Client: What surface does this nanobody cover on its target, an HTH araC/xylS-type domain-containing protein from unclassified Acidobacteriota?

The target is: MKITDFIDNHPGKVDCNLDNICKQLGLALSGRQARRVFRRAMRIGFKEYLKKSRLAFAAEQLKKTTTVPIKAIAADAGYERTAEFGRSFKSLFLLSPTEFRAVWRQNKRAA

The starting binder, numbered sequentially rather than by an antibody scheme, is: QVQLQESGGGLVQAGGSLRLSCAASGSTYSIEYIGWYRQAPGKEREQVAGITSDGGIYYADSVKGRFTISRDNDTVYLQMNSLKPEDTAVYYCAALLYDSRRGYFGDNYWGQGTQVTVSS

Predicted starting complex, target first:
């Protein structure tokens, strides 16, 4: 799906406004139409997909480095407030961003 | 999906030991992490310990050196030694799954909880 490919390239840079995404991709759909098509095709709403994609992007950055501050990773994932990022991340991944980073570092050493 | 069943809770005197089990059913090889959480009356739920599919381990500072997490197939264990009255809580396990259909999208599931009571 063109919309998911666009999101997955860099979720933190994606506007949450589907009207703007459709215009940028040259799709002849309103944001409302696109949201309905997205849910039908993906079995998940656009806002939830974007949220999960942003958090997954942040999780991959956390695995790659221990030196980039959490605030910078949150900003790169599209969050203006680090506290909101932390709550959303923990709700999805069961771990705070700091805990997640620590746990996956030990995982790499054990491998 | 995934169902989690905790067991091994009970009443124990301070200084005693308990071993909690978290048995996952309906699981695939997509469980990436299982954690133990606890909630005492009137308090927020807090993380206690966790283990990743690749063997990464986390402990909260309040339990380090007393609790040990381990995994055998689809069952995760929490060995709790030198128990204190402050460890009294409902203990929950939670699992984080990888959504292979959409790449790396976390889904999570929670158990029903098991009561641990540590008396003086």
């Amino acid at each position: 799906m063109k919309i998911t490919d666009f999101i997955d390239n860099h979720p933190g840079k994606v506007d949450c406004n589907l009207d703007n995404i459709c215009k940028q991709l040259g799709l002849a759909l309103s944001g409302r139409q696109a949201r309905r098509v997205f849910r039908r095709a993906m079995r998940i709403g656009f806002k939830e997909y974007l949220k999960k994609s942003r958090l997954a992007f942040a999780a991959e950055q956390l695995k790659k480095t221990t030196t980039v501050p959490i605030k910078a990773i949150a900003a790169d994932a599209g969050y203006e407030r680090t506290a909101e990022f932390g709550r959303s991340f923990k709700s999805l991944f069961l771990l705070s961003p700091t805990e997640f980073r620590a746990v996956w570092r030990q995982n790499k050493r054990a491998a | 999906q995934v169902q989690l069943q905790e067991s091994g809770g009970g009443l124990v005197q301070a200084g005693g030991s308990l071993r909690l089990s978290c048995a996952a059913s309906g699981s695939t090889y997509s469980i990436e992490y299982i954690g133990w959480y606890r909630q005492a009356p009137g308090k927020e739920r807090e993380q206690v310990a966790g283990i990743t599919s690749d063997g990464g381990i986390y402990y909260a500072d309040s339990v380090k050196g007393r609790f040990t997490i381990s995994r055998d197939n689809d069952t995760v264990y929490l060995q709790m030694n030198s128990l204190k009255p402050e460890d009294t809580a409902v203990y929950y396990c939670a699992a984080l799954l990888y959504d292979s259909r959409r790449g790396y999208f976390g889904d999570n599931y929670w158990g029903q909880g098991t009561q641990v009571t540590v008396s003086s």

Consultant: It covers the target's hydrophobic stretch from Leu92 to Leu95, flanked by Met42, Tyr49 and Lys52 and by Val103, Trp104 and Asn107. Every structure and binding outcome here is computed, not measured. Each trial modifies the baseline, the best design so far, and residues are the binder's unless assigned to the target.

Client: Start with R102F/N108P in CDR3. Arg102 hydrogen-bonds to the backbone of target Met42; Asn108 bonds to the target backbone at Ser91 and Leu92 and touches Leu94. What's the binding verdict?

Consultant: Favorable: stronger predicted binding, so this becomes the baseline. Phe102 lies against target Ile44, Tyr49 and Lys52, Pro108 against target Leu94, and Tyr104 now reaches target Ala59 and Glu60. Nonpolar contact probably outweighs the lost bonds.

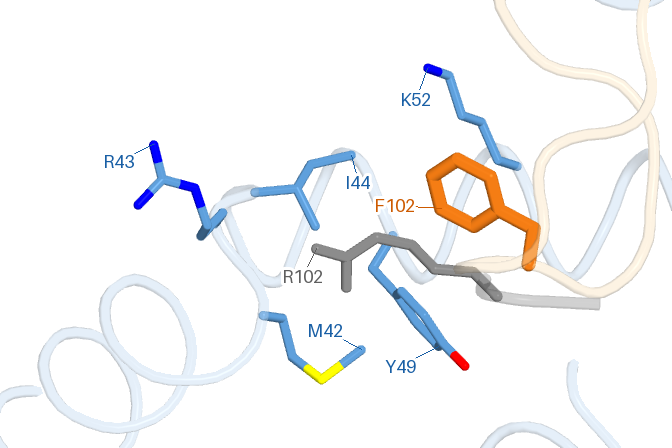
R102F, old side chain gray and new orange, with target Met42, Arg43, Ile44, Tyr49 and Lys52 in blue. Here and below, any dashes link polar atoms that lie close in one sampled model; the text counts only contacts that most of the models share.

Client: In T28G/E32K/I57T, CDR1's Thr28 has no lasting contact and Glu32 grazes target Trp104, while CDR2's Ile57 bonds through its backbone to target Gln106. Keep it or drop it?

Consultant: Keep it as the baseline; predicted binding improves. The new residues make the same contacts, which leaves the gain unexplained.

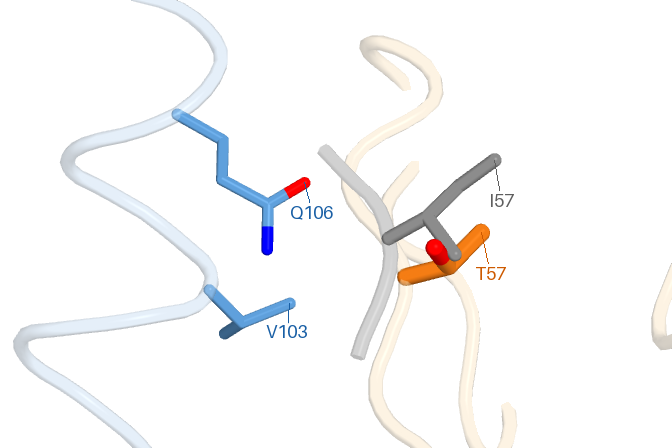
I57T with target Val103 and Gln106.

Client: For D54L/Y104V, Asp54 in CDR2 touches target Asn107. Tyr104 in CDR3 covers target Ala56, Ala59, Glu60 and Phe93, hydrogen-bonding to that glutamate. Tighter, looser or the same?

Consultant: Far looser in prediction, with no reliable placement on the target. Valine may be too short for that patch, though Leu54 could also be responsible.

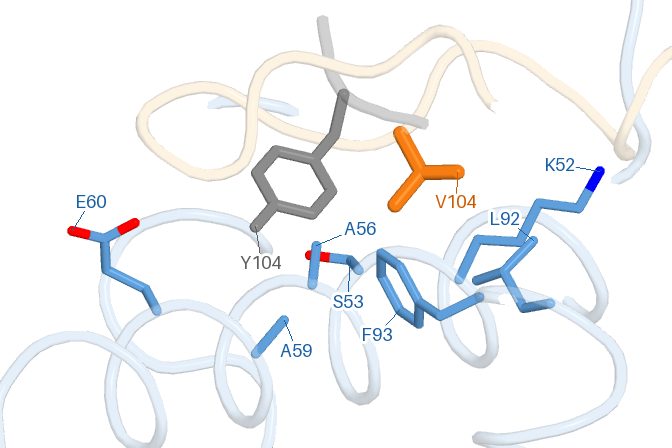
Y104V with target Ala56, Ala59, Glu60 and Phe93.

Client: Y58L/Y104L replaces that same tyrosine and CDR2's Tyr58, which hydrogen-bonds to target Glu99. Good or bad for binding?

Consultant: Neither, as modelled, so the baseline stays. Leu58 touches target Glu99 and Val103, and Leu104 retains target Ala56 and Phe93. Both tyrosine hydrogen bonds seem dispensable when packing remains.

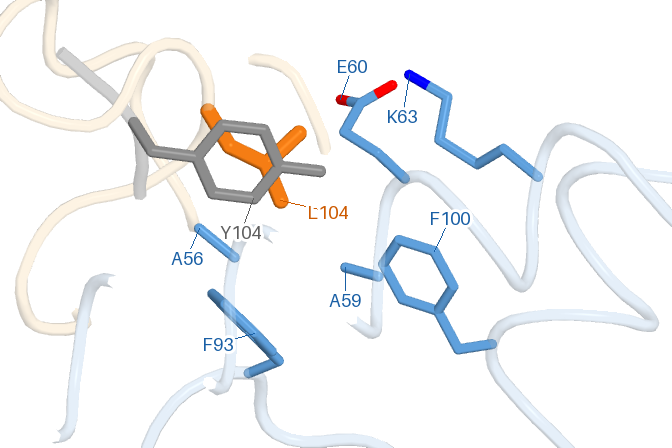
Y104L with target Ala56, Glu60 and Phe93.

Client: D54G/D107A changes Asp54, beside target Asn107, and CDR3's Asp107, which forms a salt bridge with target Lys52 near the like-charged target Glu48. Your verdict?

Consultant: Unfavorable: much weaker predicted binding, and no dependable structure. Losing the salt bridge is a plausible cause, but this pair cannot isolate it.

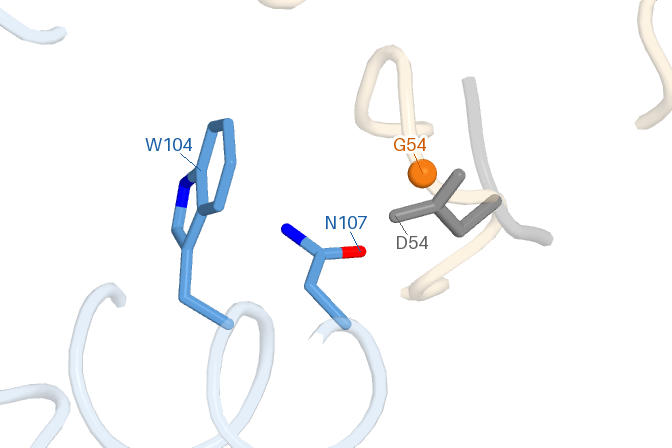
D54G with target Trp104 and Asn107.

Client: In G55Q/A94L/R101D, CDR2's Gly55 brushes target Asn107. In CDR3, Ala94 meets target Leu94 and Arg101 bonds to target Arg43's backbone. Would you keep it?

Consultant: Drop it; predicted binding suffers greatly. The complex is too uncertain to read contacts from, so crowding by leucine or loss of the arginine's bond remains conjecture.

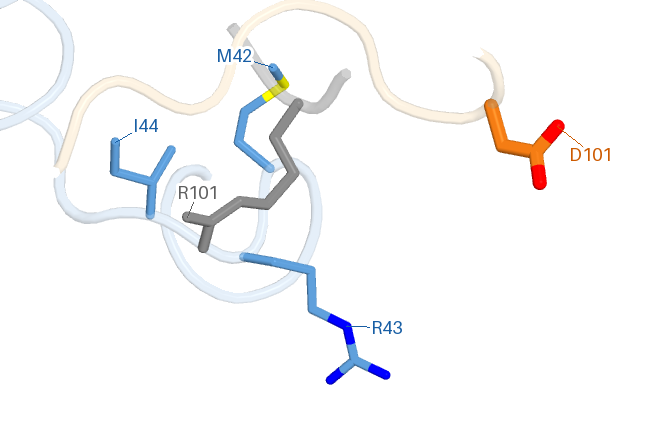
R101D, laid onto the earlier design's pose, with target Met42, Arg43 and Ile44.

Client: A94S/F105V alters that alanine again, plus CDR3's Phe105, nestled against target Phe93, Phe100 and Trp104. Tighter, looser or unchanged?

Consultant: Much looser, the prediction says, with no settled binding mode. Valine probably cannot fill that aromatic cluster, and polar serine may suit target Leu94 poorly.

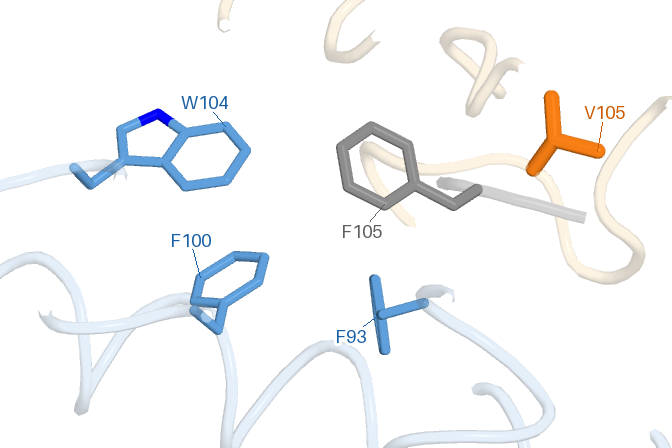
F105V with target Phe93, Phe100 and Trp104.

Client: Consider F102L/D107L. Phe102 currently rests on target Tyr49, Lys52, Ser53 and Ala56, and Asp107 holds the salt bridge. Good or bad?

Consultant: Very bad for predicted binding; no trustworthy complex emerges. Both variants lacking Asp107 fail, which points toward its charge, although each carries another replacement.

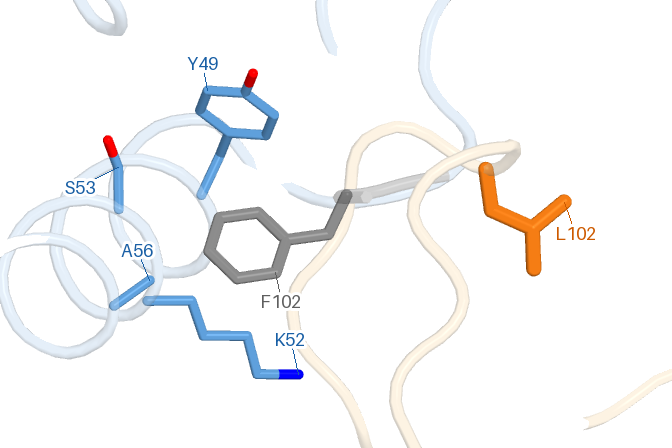
F102L, laid onto the earlier design's pose, with target Tyr49, Lys52, Ser53 and Ala56.

Client: T52H/A94W/R101Y revisits Ala94 and Arg101, adding CDR2's Thr52, which touches target Val103 and Trp104 and bonds to target Asn107. What's the verdict?

Consultant: Strongly unfavorable in prediction, and the binder's position is uncertain. Larger rings may not fit where threonine and alanine sit, but the blame cannot be divided.

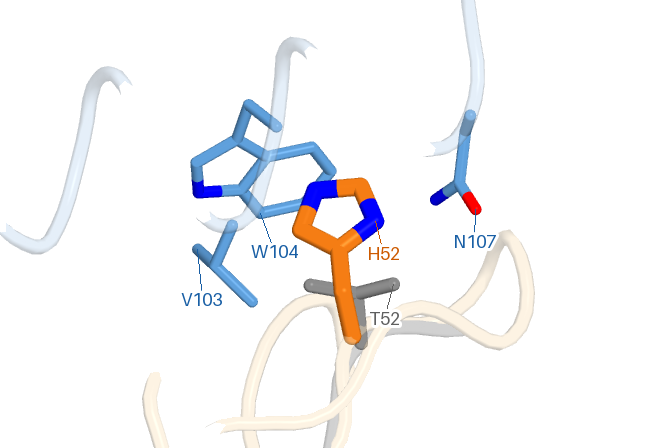
T52H, laid onto the earlier design's pose, with target Val103, Trp104 and Asn107.

Client: With S53D/D54G in CDR2, Ser53 has no stable partner and Asp54 leans on target Asn107. Keep or drop?

Consultant: Keep it; modelled binding improves, giving a new baseline. Asp53 hydrogen-bonds to target Asn107, and Gly54's backbone to target Asn107 and Lys108. Tyr33 gains target Trp104, while Gly56 loses its bond to target Asn107. Glycine's flexibility may bring the backbones together, and its acceptance here casts more suspicion on D107A earlier.

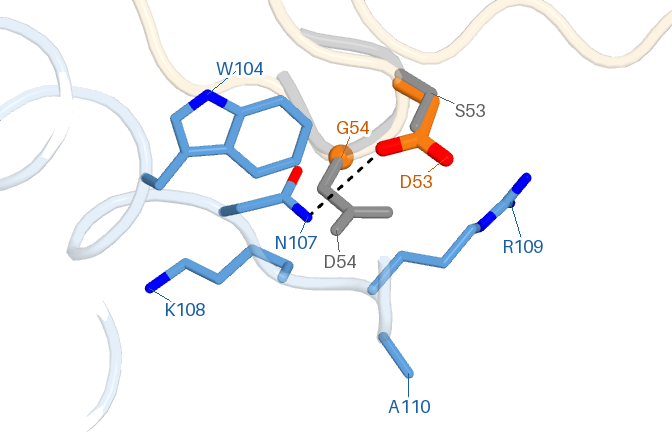
S53D/D54G with target Trp104, Asn107 and Lys108.

Client: For I34V/G106R, CDR1's Ile34 makes no steady contact, and CDR3's Gly106 skims target Leu92. Tighter, looser or the same?

Consultant: Tighter, as computed, and both join the baseline. Val34 still lacks a partner, and Arg106 only grazes target Arg43, Lys52 and Leu92. Phe102 gains target Met42 and Arg43, Gly56 takes over Gly54's bond to target Asn107, and Tyr37 and Ala94 stop packing against target Leu94. The interface seems to resettle, with no single contact explaining the gain.

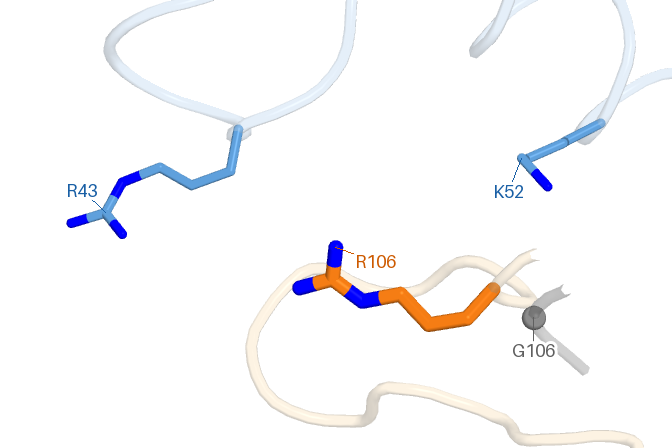
G106R with target Arg43 and Lys52.

Client: In CDR3's A95S/P108F, Ala95 hardly reaches target Leu94, while Pro108 sits against target Leu92 and Leu94. Good or bad?

Consultant: Very bad, by prediction, with no convincing bound arrangement. Compact, rigid proline may fit those leucines where phenylalanine cannot, though serine could contribute.

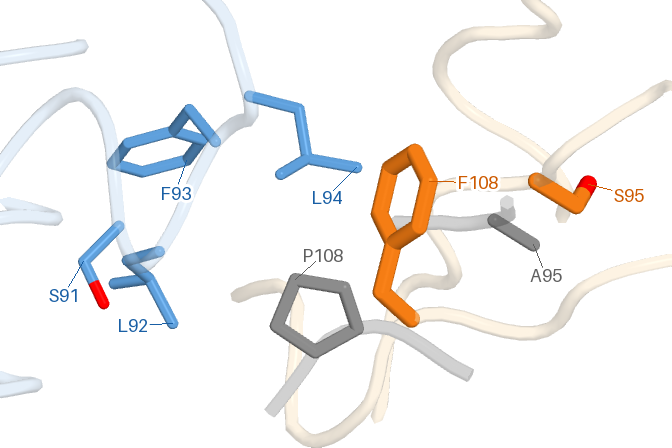
A95S/P108F with target Ser91, Leu92, Phe93 and Leu94.

Client: K32I/Y33R is in CDR1, where Lys32 lies along target Trp104 and Tyr33 covers target Leu94 and Leu95. Your binding verdict?

Consultant: Unfavorable: far weaker predicted binding. Ile32 merely brushes target Trp104; Arg33 meets target Leu95 and Trp104 but leaves Leu94. Framework Gln47 loses its bond to target Leu94, as does Thr57 with target Gln106. A charge probably serves this hydrophobic patch less well than a ring.

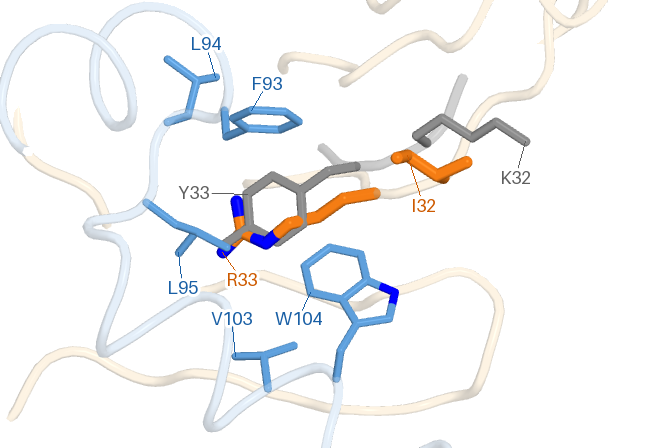
K32I/Y33R with target Leu94, Leu95 and Trp104.

Client: In Y29F/Y98W/F102Y, neither CDR1's Tyr29 nor CDR3's Tyr98 has a steady partner, and Phe102 touches target Met42 and Arg43. Keep or drop?

Consultant: Either way; predicted binding hardly shifts, so the baseline stands. Tyr102 keeps both contacts and the other two gain none, so the added hydroxyl seems to offer little.

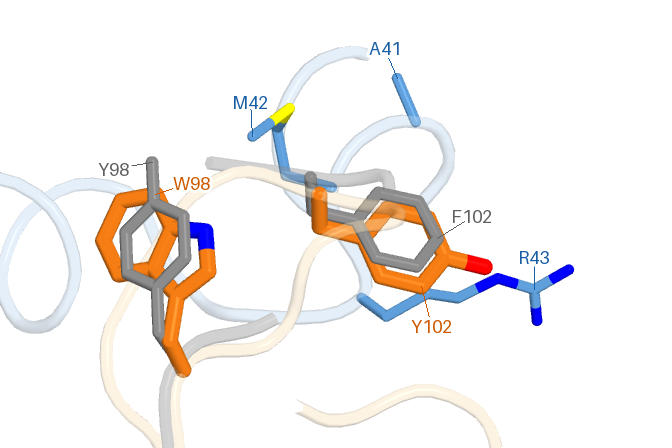
Y98W/F102Y with target Ala41, Met42 and Arg43.

Client: K32I/P108N replaces the lysine on target Trp104 and the proline on target Leu92 and Leu94. Tighter, looser or unchanged?

Consultant: Looser, as modelled. Ile32 still contacts the tryptophan, but Asn108 holds nothing steadily, suggesting that the proline is the costlier loss.

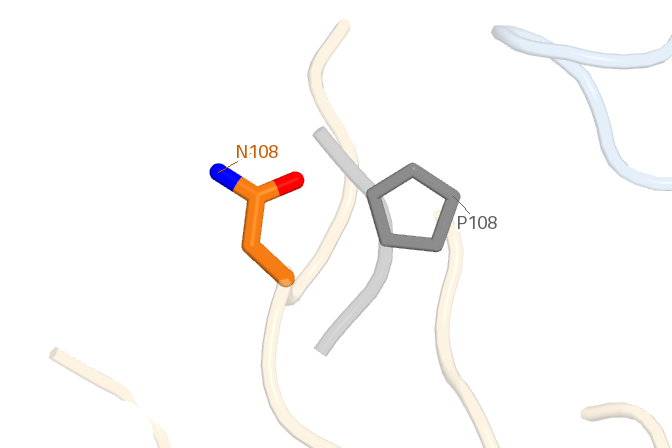
P108N, the old binder laid onto the new pose, with no target residue close enough to draw.

Client: F102Y/F105W changes Phe102, on target Met42 and Arg43, and Phe105, now against target Ala56, Leu92 and Phe93 with its backbone bonded to target Lys52. Good or bad?

Consultant: Neither, in prediction; the baseline stays. Tyr102 retains its partners, Trp105 loses only target Ala56, and Ala94 regains target Leu94. Both sites apparently accept another aromatic.

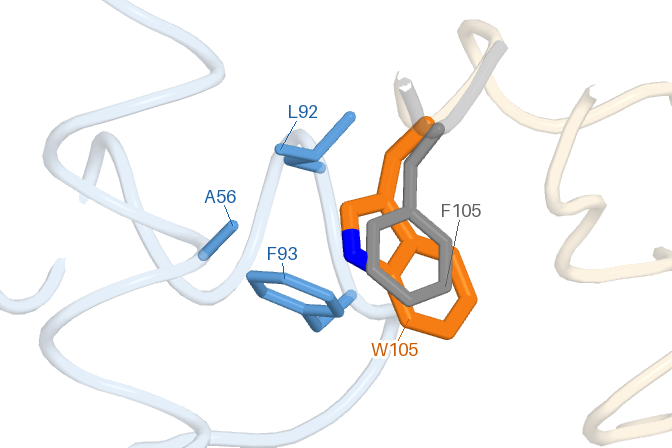
F105W with target Ala56, Leu92 and Phe93.

Client: A95M/F102M alters the alanine grazing target Leu94 and that same Phe102. What's the verdict?

Consultant: Indifferent: no real predicted change, so neither is carried forward. Met95 still only grazes the leucine, and Met102 touches target Met42. A ring seems unnecessary there.

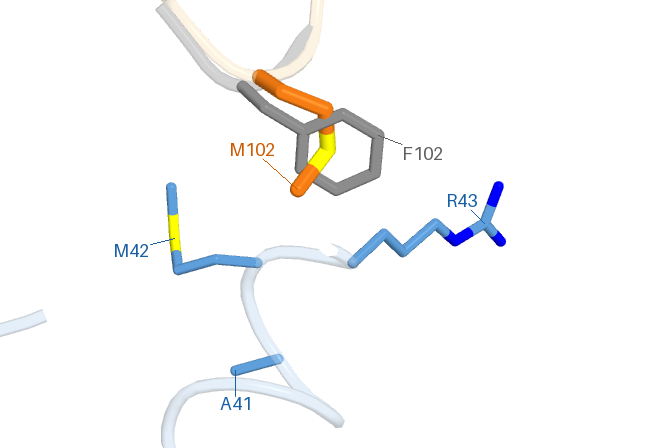
F102M with target Ala41, Met42 and Arg43.

Client: F102R/P108N restores the starting residues, replacing the phenylalanine on target Met42 and Arg43 and the proline on the target leucines. Keep or drop?

Consultant: Drop it; predicted binding suffers. Arg102 keeps both contacts but brings positive charge near target Arg43, and Asn108 recovers its original contacts. Repulsion, lost rigidity or both may be responsible.

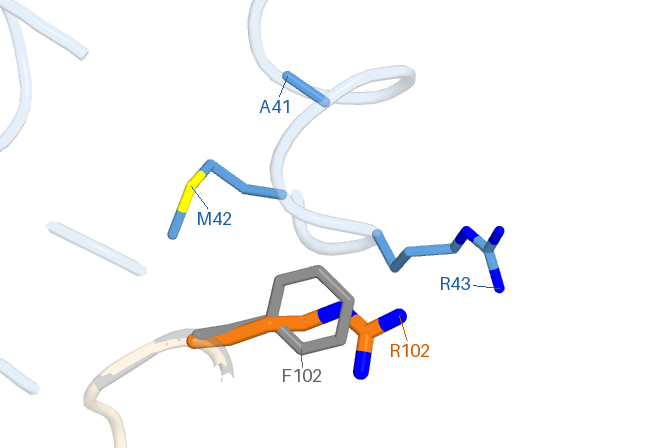
F102R with target Ala41, Met42 and Arg43.

Client: Which design is best overall?

Consultant: The one combining R102F/N108P, T28G/E32K/I57T, S53D/D54G and I34V/G106R. It is predicted to bind far better than the start, with a confidently modelled interface.

Its sequence is: QVQLQESGGGLVQAGGSLRLSCAASGSGYSIKYVGWYRQAPGKEREQVAGITDGGGTYYADSVKGRFTISRDNDTVYLQMNSLKPEDTAVYYCAALLYDSRFGYFRDPYWGQGTQVTVSS

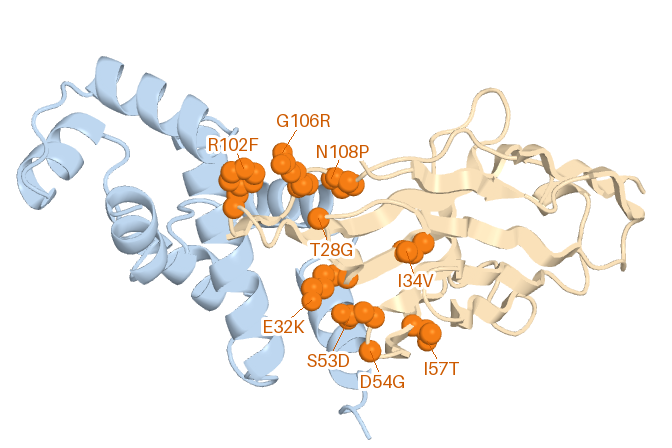
The final complex, target pale blue and binder pale orange, with side chains that differ from the start as orange spheres.

Client: What does this target want from a binder?

Consultant: The predictions favor nonpolar cover over target Leu92 to Leu95, supplied by Tyr33, Leu96, an aromatic at 105 and Pro108. Near target Met42, binder position 102 accepts phenylalanine, tyrosine or methionine, and 104 carries tyrosine, with leucine tolerated earlier. Around that core, they favor Asp107 paired with target Lys52, and small CDR2 residues, Thr52, Gly54, Gly56 and Thr57, hydrogen-bonding along target Gln106 to Lys108.

In the binder, they argue against arginine at 33 or 102, valine at 104 or 105, bulk at 52 or 94, and losing Asp107 or Pro108. Since the replacements all come in groups, each single-position preference remains an inference.